Student: The target is a phage tail assembly protein from Zoogloea, possibly one domain of it: MTATTNTTAGKAGSLTTVELDHPITRGETEIRSVQIRKPKAGDLRGVSLSDLFDMKADTVMAVLPRVSTPTLAPHEINQLEVADLFKFSVRLVAVLLPAEAQQEVTQLGLN

The starting binder is a nanobody: DVQLVESGGGLVQPGGSLRLSCAASESIISSLYLAWYRQGPGEQRELVAVIFGNTNTLYADSVKGRFTISRDNAKNMVYLLMSNLRPEDTAVYYCNRLAGGPWGQGTQVTVSS

Folding the sequences together gives this model.
């Protein structure tokens, strides 16, 4: 609880950043954290918004390459541990909300 | 603008149950984040439950395990099933979209012996 009262502290990018429990290996390097930007309409082409808000895996996995930095390849997404995919799902829902709604949900303890 | 009208409140004893309803004036199928709020005596309105999409739900810690938000798109209804009610659940309950427009009249829930 106390950590959430200071949500603006050093973890300030938490709504846009996913820290992976199981880093993705790219040759000699690892991706340990991935930034998720707010999707624009083109990023959601061909996907159901209702499915995305339901956090359906196929939908989340289709959107991730379009909004991730570094850009995640489909084969990397297919190999994610489920716990890490869930983290991405939560972040995608959070960044789709209007700014005021994001604040309300954060106060509710979106983890 | 979708108009949302709350109903189903009443007087109930501690430990009791109540189902609140929220009737929408238009189809809610495209409403992606619907919520229940409450405002107790002398308190600020607080968010108690959210449904994202059709099935993804989030609750305040104070109601987790006791309240269930749901929606019925065919009937244009949002529900809050409240169980194991406590005196601190006494409040006017409102439904709205997250960060939504004007508030309705709400529905009073009073939990007392």
């Amino acid at each position: 609880m106390t950590a959430t009262t200071n949500t603006t502290a050093g973890k300030a990018g938490s709504l846009t950043t996913v820290e992976l429990d199981h880093p993705i290996t790219r040759g000699e390097t690892e991706i340990r954290s991935v930034q998720i930007r707010k999707p624009k309409a083109g990023d959601l082409r061909g996907v159901s918004l209702s499915d995305l808000f339901d956090m359906k895996a196929d939908t989340v996995m289709a959107v991730l390459p379009r909004v991730s930095t570094p850009t995640l390849a489909p084969h990397e997404i297919n190999q994610l541990e489920v716990a890490d995919l869930f983290k991405f799902s939560v972040r995608l829902v959070a960044v789709l909300l209007p700014a005021e709604a994001q604040q309300e949900v954060t106060q509710l303890g979106l983890n | 603008d979708v108009q949302l009208v709350e109903s189903g409140g009443g007087l109930v004893q501690p430990g009791g149950s109540l189902r609140l309803s929220c009737a929408a004036s238009e189809s809610i199928i495209s409403s992606l984040y619907l919520a229940w709020y409450r405002q107790g005596p002398g308190e600020q309105r607080e968010l108690v439950a959210v449904i994202f999409g059709n099935t993804n739900t989030l609750y305040a810690d104070s109601v987790k395990g006791r309240f269930t938000i749901s929606r019925d798109n065919a009937k244009n209804m949002v529900y809050l099933l409240m169980s194991n009610l406590r005196p601190e659940d006494t409040a006017v309950y409102y439904c709205n979209r997250l960060a939504g427009g004007p508030w309705g009249q709400g529905t009073q829930v009073t939990v007392s012996s």

How does it sit?

Tutor: All structures and binding effects here come from computation, not experiment. Numbering runs sequentially along each chain, without an antibody scheme.

The nanobody covers a largely helical surface. In CDR1, L32 and Y33 lie against target F53, with Y33 also reaching target L97 and P98. In CDR2, F52 meets a hydrophobic patch, while N54, T55 and N56 hydrogen-bond to target S50, D54 and the F53 backbone. Framework Y37 and L47, CDR2 L58, and CDR3 L98 and A99 line the target helix running from E100 to G109.

Student: What does F52→L do in the binder's CDR2?

Tutor: It is predicted to stabilize the complex, and this mutant becomes the parent, the design to beat. Phenylalanine touches target F53, V93, L97 and V105, whereas leucine keeps only F53. Binder N56 also loses target M55, and binder A99 its backbone hydrogen bond to target E104. These losses don't explain the gain, though a smaller hydrophobic side chain may fit more easily.

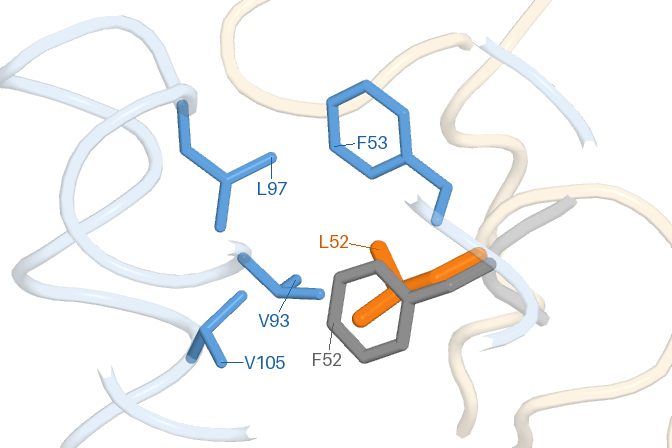
F52→L beside target F53, V93, L97 and V105, with the old side chain gray, the new one orange and target residues blue. Dashes in these pictures mark polar contacts in a single prediction; some don't hold up in repeat predictions, and the text doesn't count them.

Student: And L32→K in CDR1?

Tutor: That mutant is inferior by the score. Leucine rests against target L49, S50 and F53, but lysine retains only F53. Binder Y33, L52 and N56 lose their contacts with that ring's residue, although the last two gain others. A charge probably suits this greasy edge poorly.

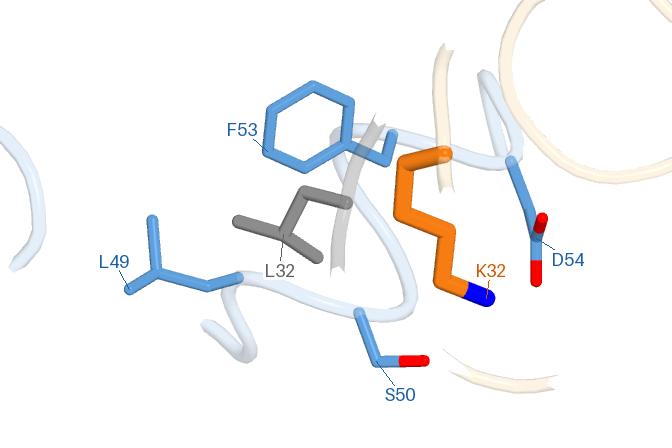
L32→K with target L49, S50, F53 and D54.

Student: What about G53→M in CDR2?

Tutor: It is predicted to be strongly deleterious. The glycine only grazes target S50, F53 and D54, and with methionine no reliable binding arrangement emerges. There may be no room for a side chain.

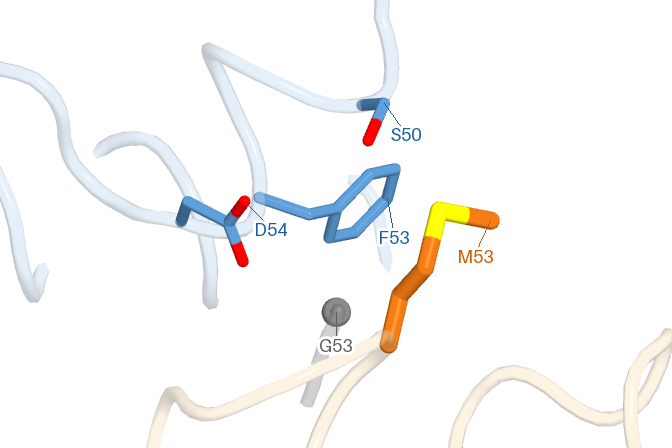
G53→M near target S50, F53 and D54.

Student: How does A99→R fare in CDR3?

Tutor: It is superior by the score and joins L52 in the parent. Alanine touches target E100 and A101; arginine instead lies along target E104 and forms a salt bridge with it. Binder L47 gains target V105, and binder L98 gains target P98. Pairing a long, positive side chain with the glutamate plausibly accounts for the benefit.

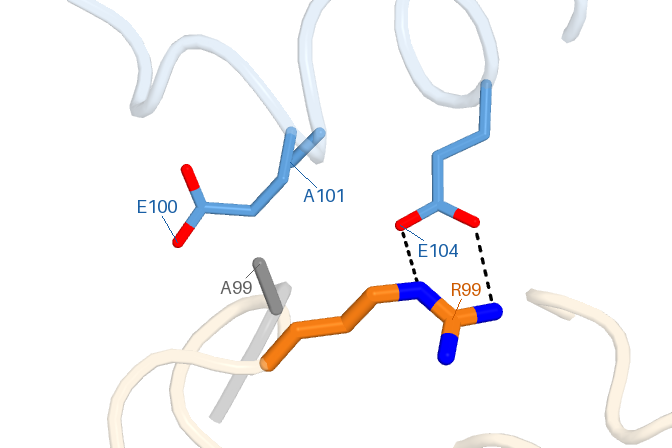
A99→R with target E100, A101 and E104.

Student: And G53→A?

Tutor: The prediction is a severely destabilized complex. Even a methyl group, where glycine skims target S50, F53 and D54, leaves the binder without a dependable placement. Together with methionine, this suggests very tight space or a backbone shape that only glycine adopts comfortably.

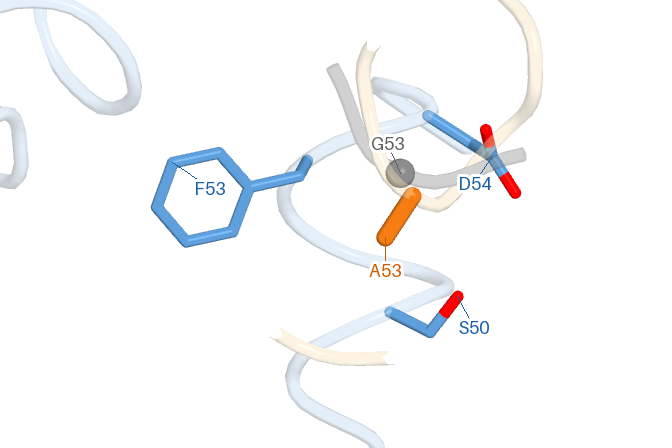
G53→A overlaid on the parent's pose, with target S50, F53 and D54.

Student: What happens with L32→V + V50→A + R99→S?

Tutor: This mutant is far inferior by the score. Binder V32 still meets target L49 and F53, but A50 gives up slight contacts with target V105 and L108, and S99 loses the salt bridge to target E104. Binder Y33, Y37 and L98 also lose some packing. The missing charge pair is a reasonable suspect, but the three effects cannot be separated.

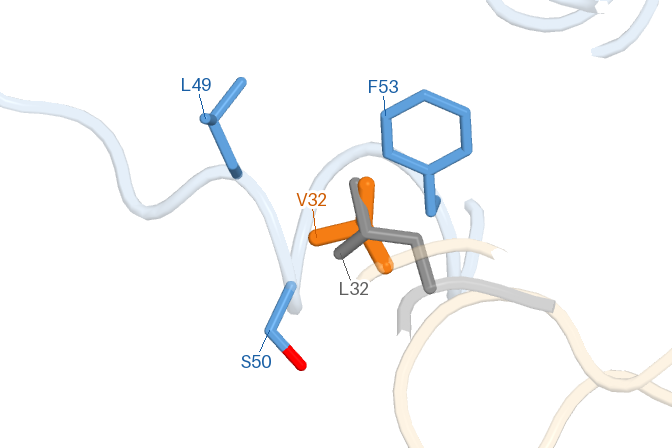
L32→V with target L49, S50 and F53.

Student: And Y33→R + N56→R + Y59→P?

Tutor: The combination is predicted to be highly deleterious, and its placement is uncertain. In the parent, Y33 covers target F53, L97 and P98, N56 hydrogen-bonds to the target F53 backbone, and CDR2 Y59 brushes target L108. Two new charges could disturb the fit, as could proline's restricted backbone.

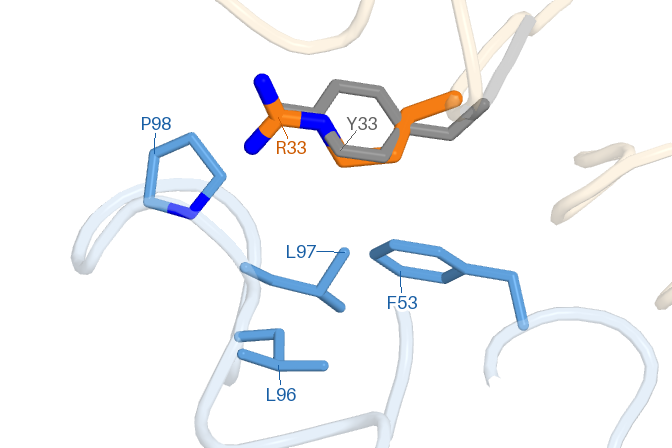
Y33→R with target F53, L96, L97 and P98.

Student: What about Y33→V + N54→E + Y59→A?

Tutor: These are predicted to destabilize the complex. Binder V33 keeps target F53 and L97 but misses P98. Binder E54 retains the backbone hydrogen bond to target D54 while losing asparagine's bond to target S50, and A59 skims target L108 as tyrosine does. Binder L98 also loses target P98 and V105. Thinner hydrophobic packing may matter, though no substitution is isolated here.

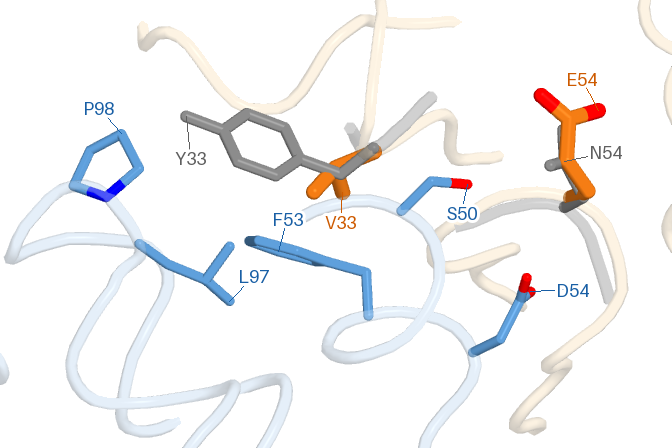
Y33→V + N54→E with target S50, F53, D54, L97 and P98.

Student: How does L52→I compare?

Tutor: By the score it is much inferior. Leucine sits against target F53, while its isomer yields no trustworthy docking. Isoleucine branches next to the backbone, unlike leucine and phenylalanine, so shape may count as much as hydrophobicity.

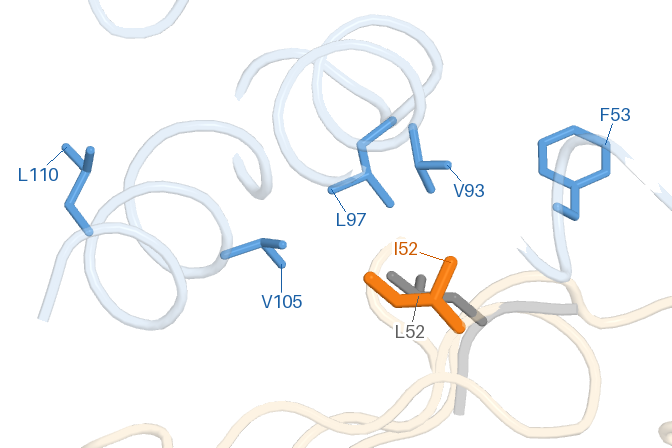
L52→I with target F53, V93, L97, V105 and L110.

Student: And T55→L + L58→F + Y59→V, all in CDR2?

Tutor: A large destabilization is predicted, with no convincing bound arrangement. The parent's T55 hydrogen-bonds to target D54, L58 touches target L108 and L110, and Y59 has only a glancing contact. Leucine lacks threonine's hydroxyl, and phenylalanine might crowd the helix end, but the cause is unresolved.

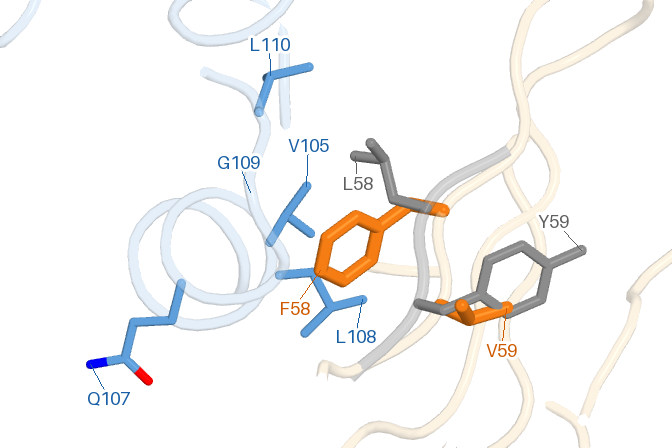
L58→F + Y59→V overlaid on the parent's pose, with target V105, Q107, L108, G109 and L110.

Student: What does N54→E + T55→S + G100→S do?

Tutor: It is predicted to be beneficial, and all three enter the parent. Binder E54 loses the bond to target S50 but keeps its backbone bond to target D54. Binder S55 preserves both of threonine's hydrogen bonds to that aspartate. In CDR3, S100 meets target P98, where glycine has no lasting contact. Binder L98 gains target L97, and L58 trades target L110 for G109. The added CDR3 packing may help, but credit belongs to the set.

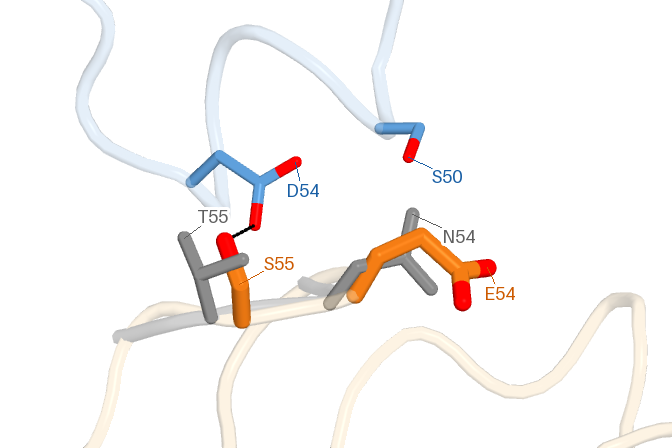
N54→E + T55→S with target S50 and D54.

Student: What about L52→A?

Tutor: That is predicted to be severely deleterious. Leucine's contact with target F53 gives way to an unreliable placement. Alanine is probably too short to fill the space, so the position seems to need some bulk as well as the right shape.

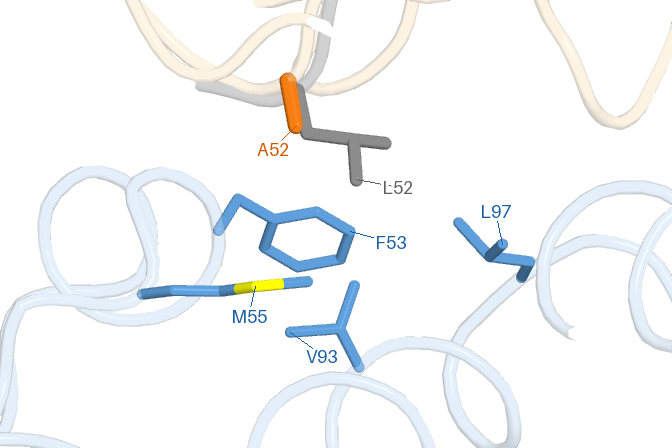
L52→A overlaid on the parent's pose, with target F53, M55, V93 and L97.

Student: And V50→T in CDR2?

Tutor: It is predicted to be about neutral, so the parent keeps valine. Valine just reaches target L108, and the similarly sized, more polar threonine makes no persistent contact. That marginal touch apparently contributes little.

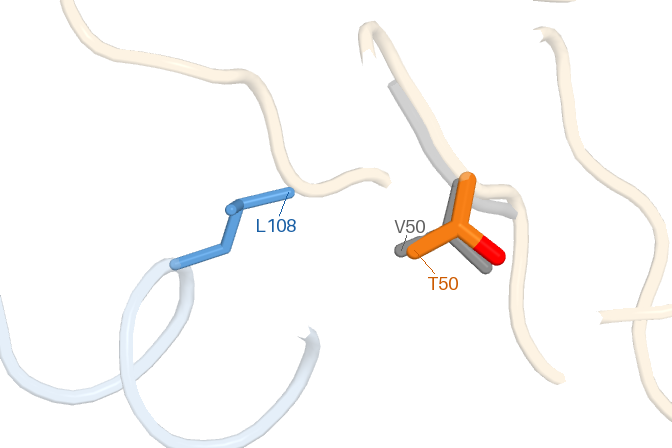
V50→T near target L108.

Student: How about S55→N?

Tutor: The mutant is roughly level by the score, and serine stays. Asparagine keeps the backbone hydrogen bond to target D54 but loses the other one, which suggests that second bond is dispensable.

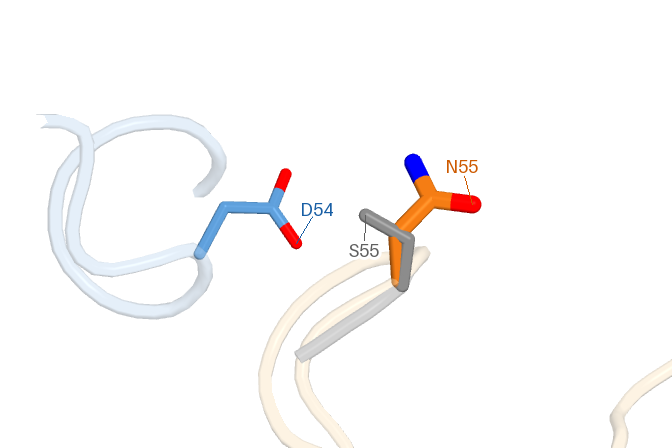
S55→N with target D54.

Student: And Y33→R + Y59→R + S100→R?

Tutor: Together they are predicted to destabilize the complex greatly. Binder R33 keeps target L97 and P98 but loses F53, R59 still only brushes target L108, and R100 loses serine's contact with target P98. Binder S55 drops a hydrogen bond to target D54, and L98 loses target P98 and A101. None of these arginines finds a salt bridge, so their bulk and charge may go uncompensated.

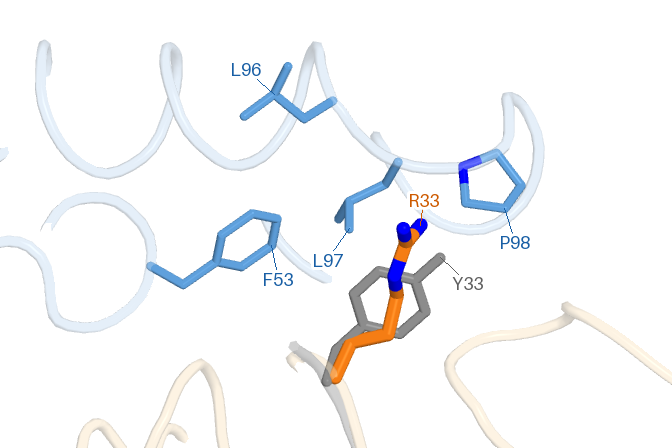
Y33→R with target F53, L96, L97 and P98.

Student: What does Y33→V do alone?

Tutor: It is inferior by the score. Tyrosine spans target F53, L97 and P98, whereas valine reaches only F53. Binder L98 and S100 lose target P98 too. The ring seems to bridge the patch and support CDR3 packing, which may also explain the earlier mutant containing V33.

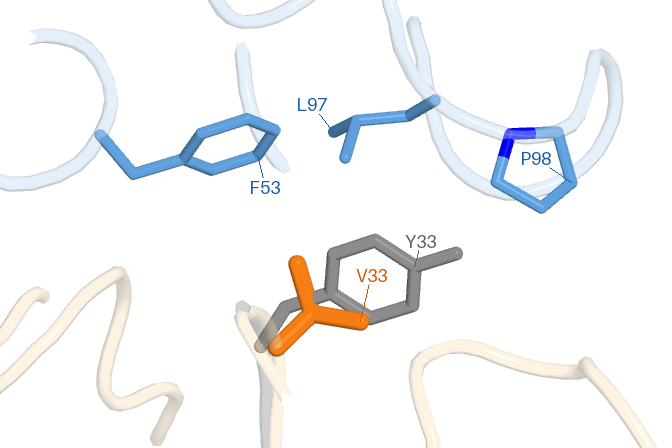
Y33→V with target F53, L97 and P98.

Student: Which design is best overall?

Tutor: The one carrying F52→L + N54→E + T55→S + A99→R + G100→S. It is far superior to the start by the score, and its interface is predicted with confidence.

Its sequence is: DVQLVESGGGLVQPGGSLRLSCAASESIISSLYLAWYRQGPGEQRELVAVILGESNTLYADSVKGRFTISRDNAKNMVYLLMSNLRPEDTAVYYCNRLRSGPWGQGTQVTVSS

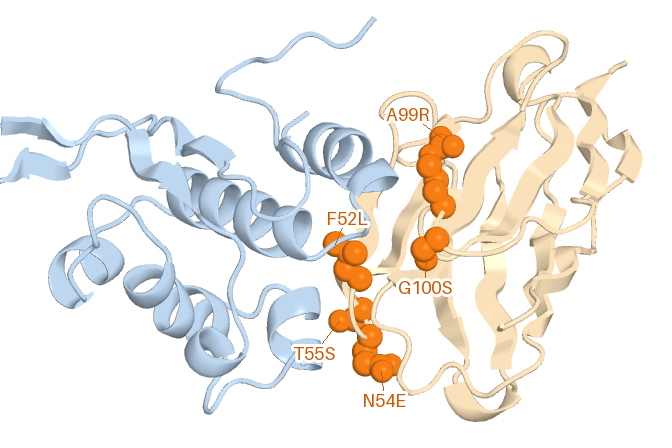
The whole final complex, with the target pale blue, the binder pale orange and side chains that differ from the start as orange spheres.

Student: So what does this target want from a binder?

Tutor: The predictions favor hydrophobic cover for target F53, L97 and P98, flanked by polar contacts at target D54 and E104. On the binder, that means leucine at 32, tyrosine at 33 and leucine at 52, with glycine at 53. Binder L47, L58 and L98 pack along the helix bearing target V105 and L108, though none is tested alone.

For target E104, they favor binder R99's salt bridge alongside Y37's hydrogen bond. Around target D54, binder E54, S55 and N56 supply hydrogen bonds largely involving backbone, and serine or asparagine serves at 55. Binder S100 adds contact with target P98, while position 50 accepts valine or threonine.

They disfavor, on the binder, alanine or methionine at 53, isoleucine or alanine at 52, lysine at 32 and valine at 33. Arginine is favored where it meets an acidic partner, while the combinations placing it on the hydrophobic patch are predicted to be strongly deleterious.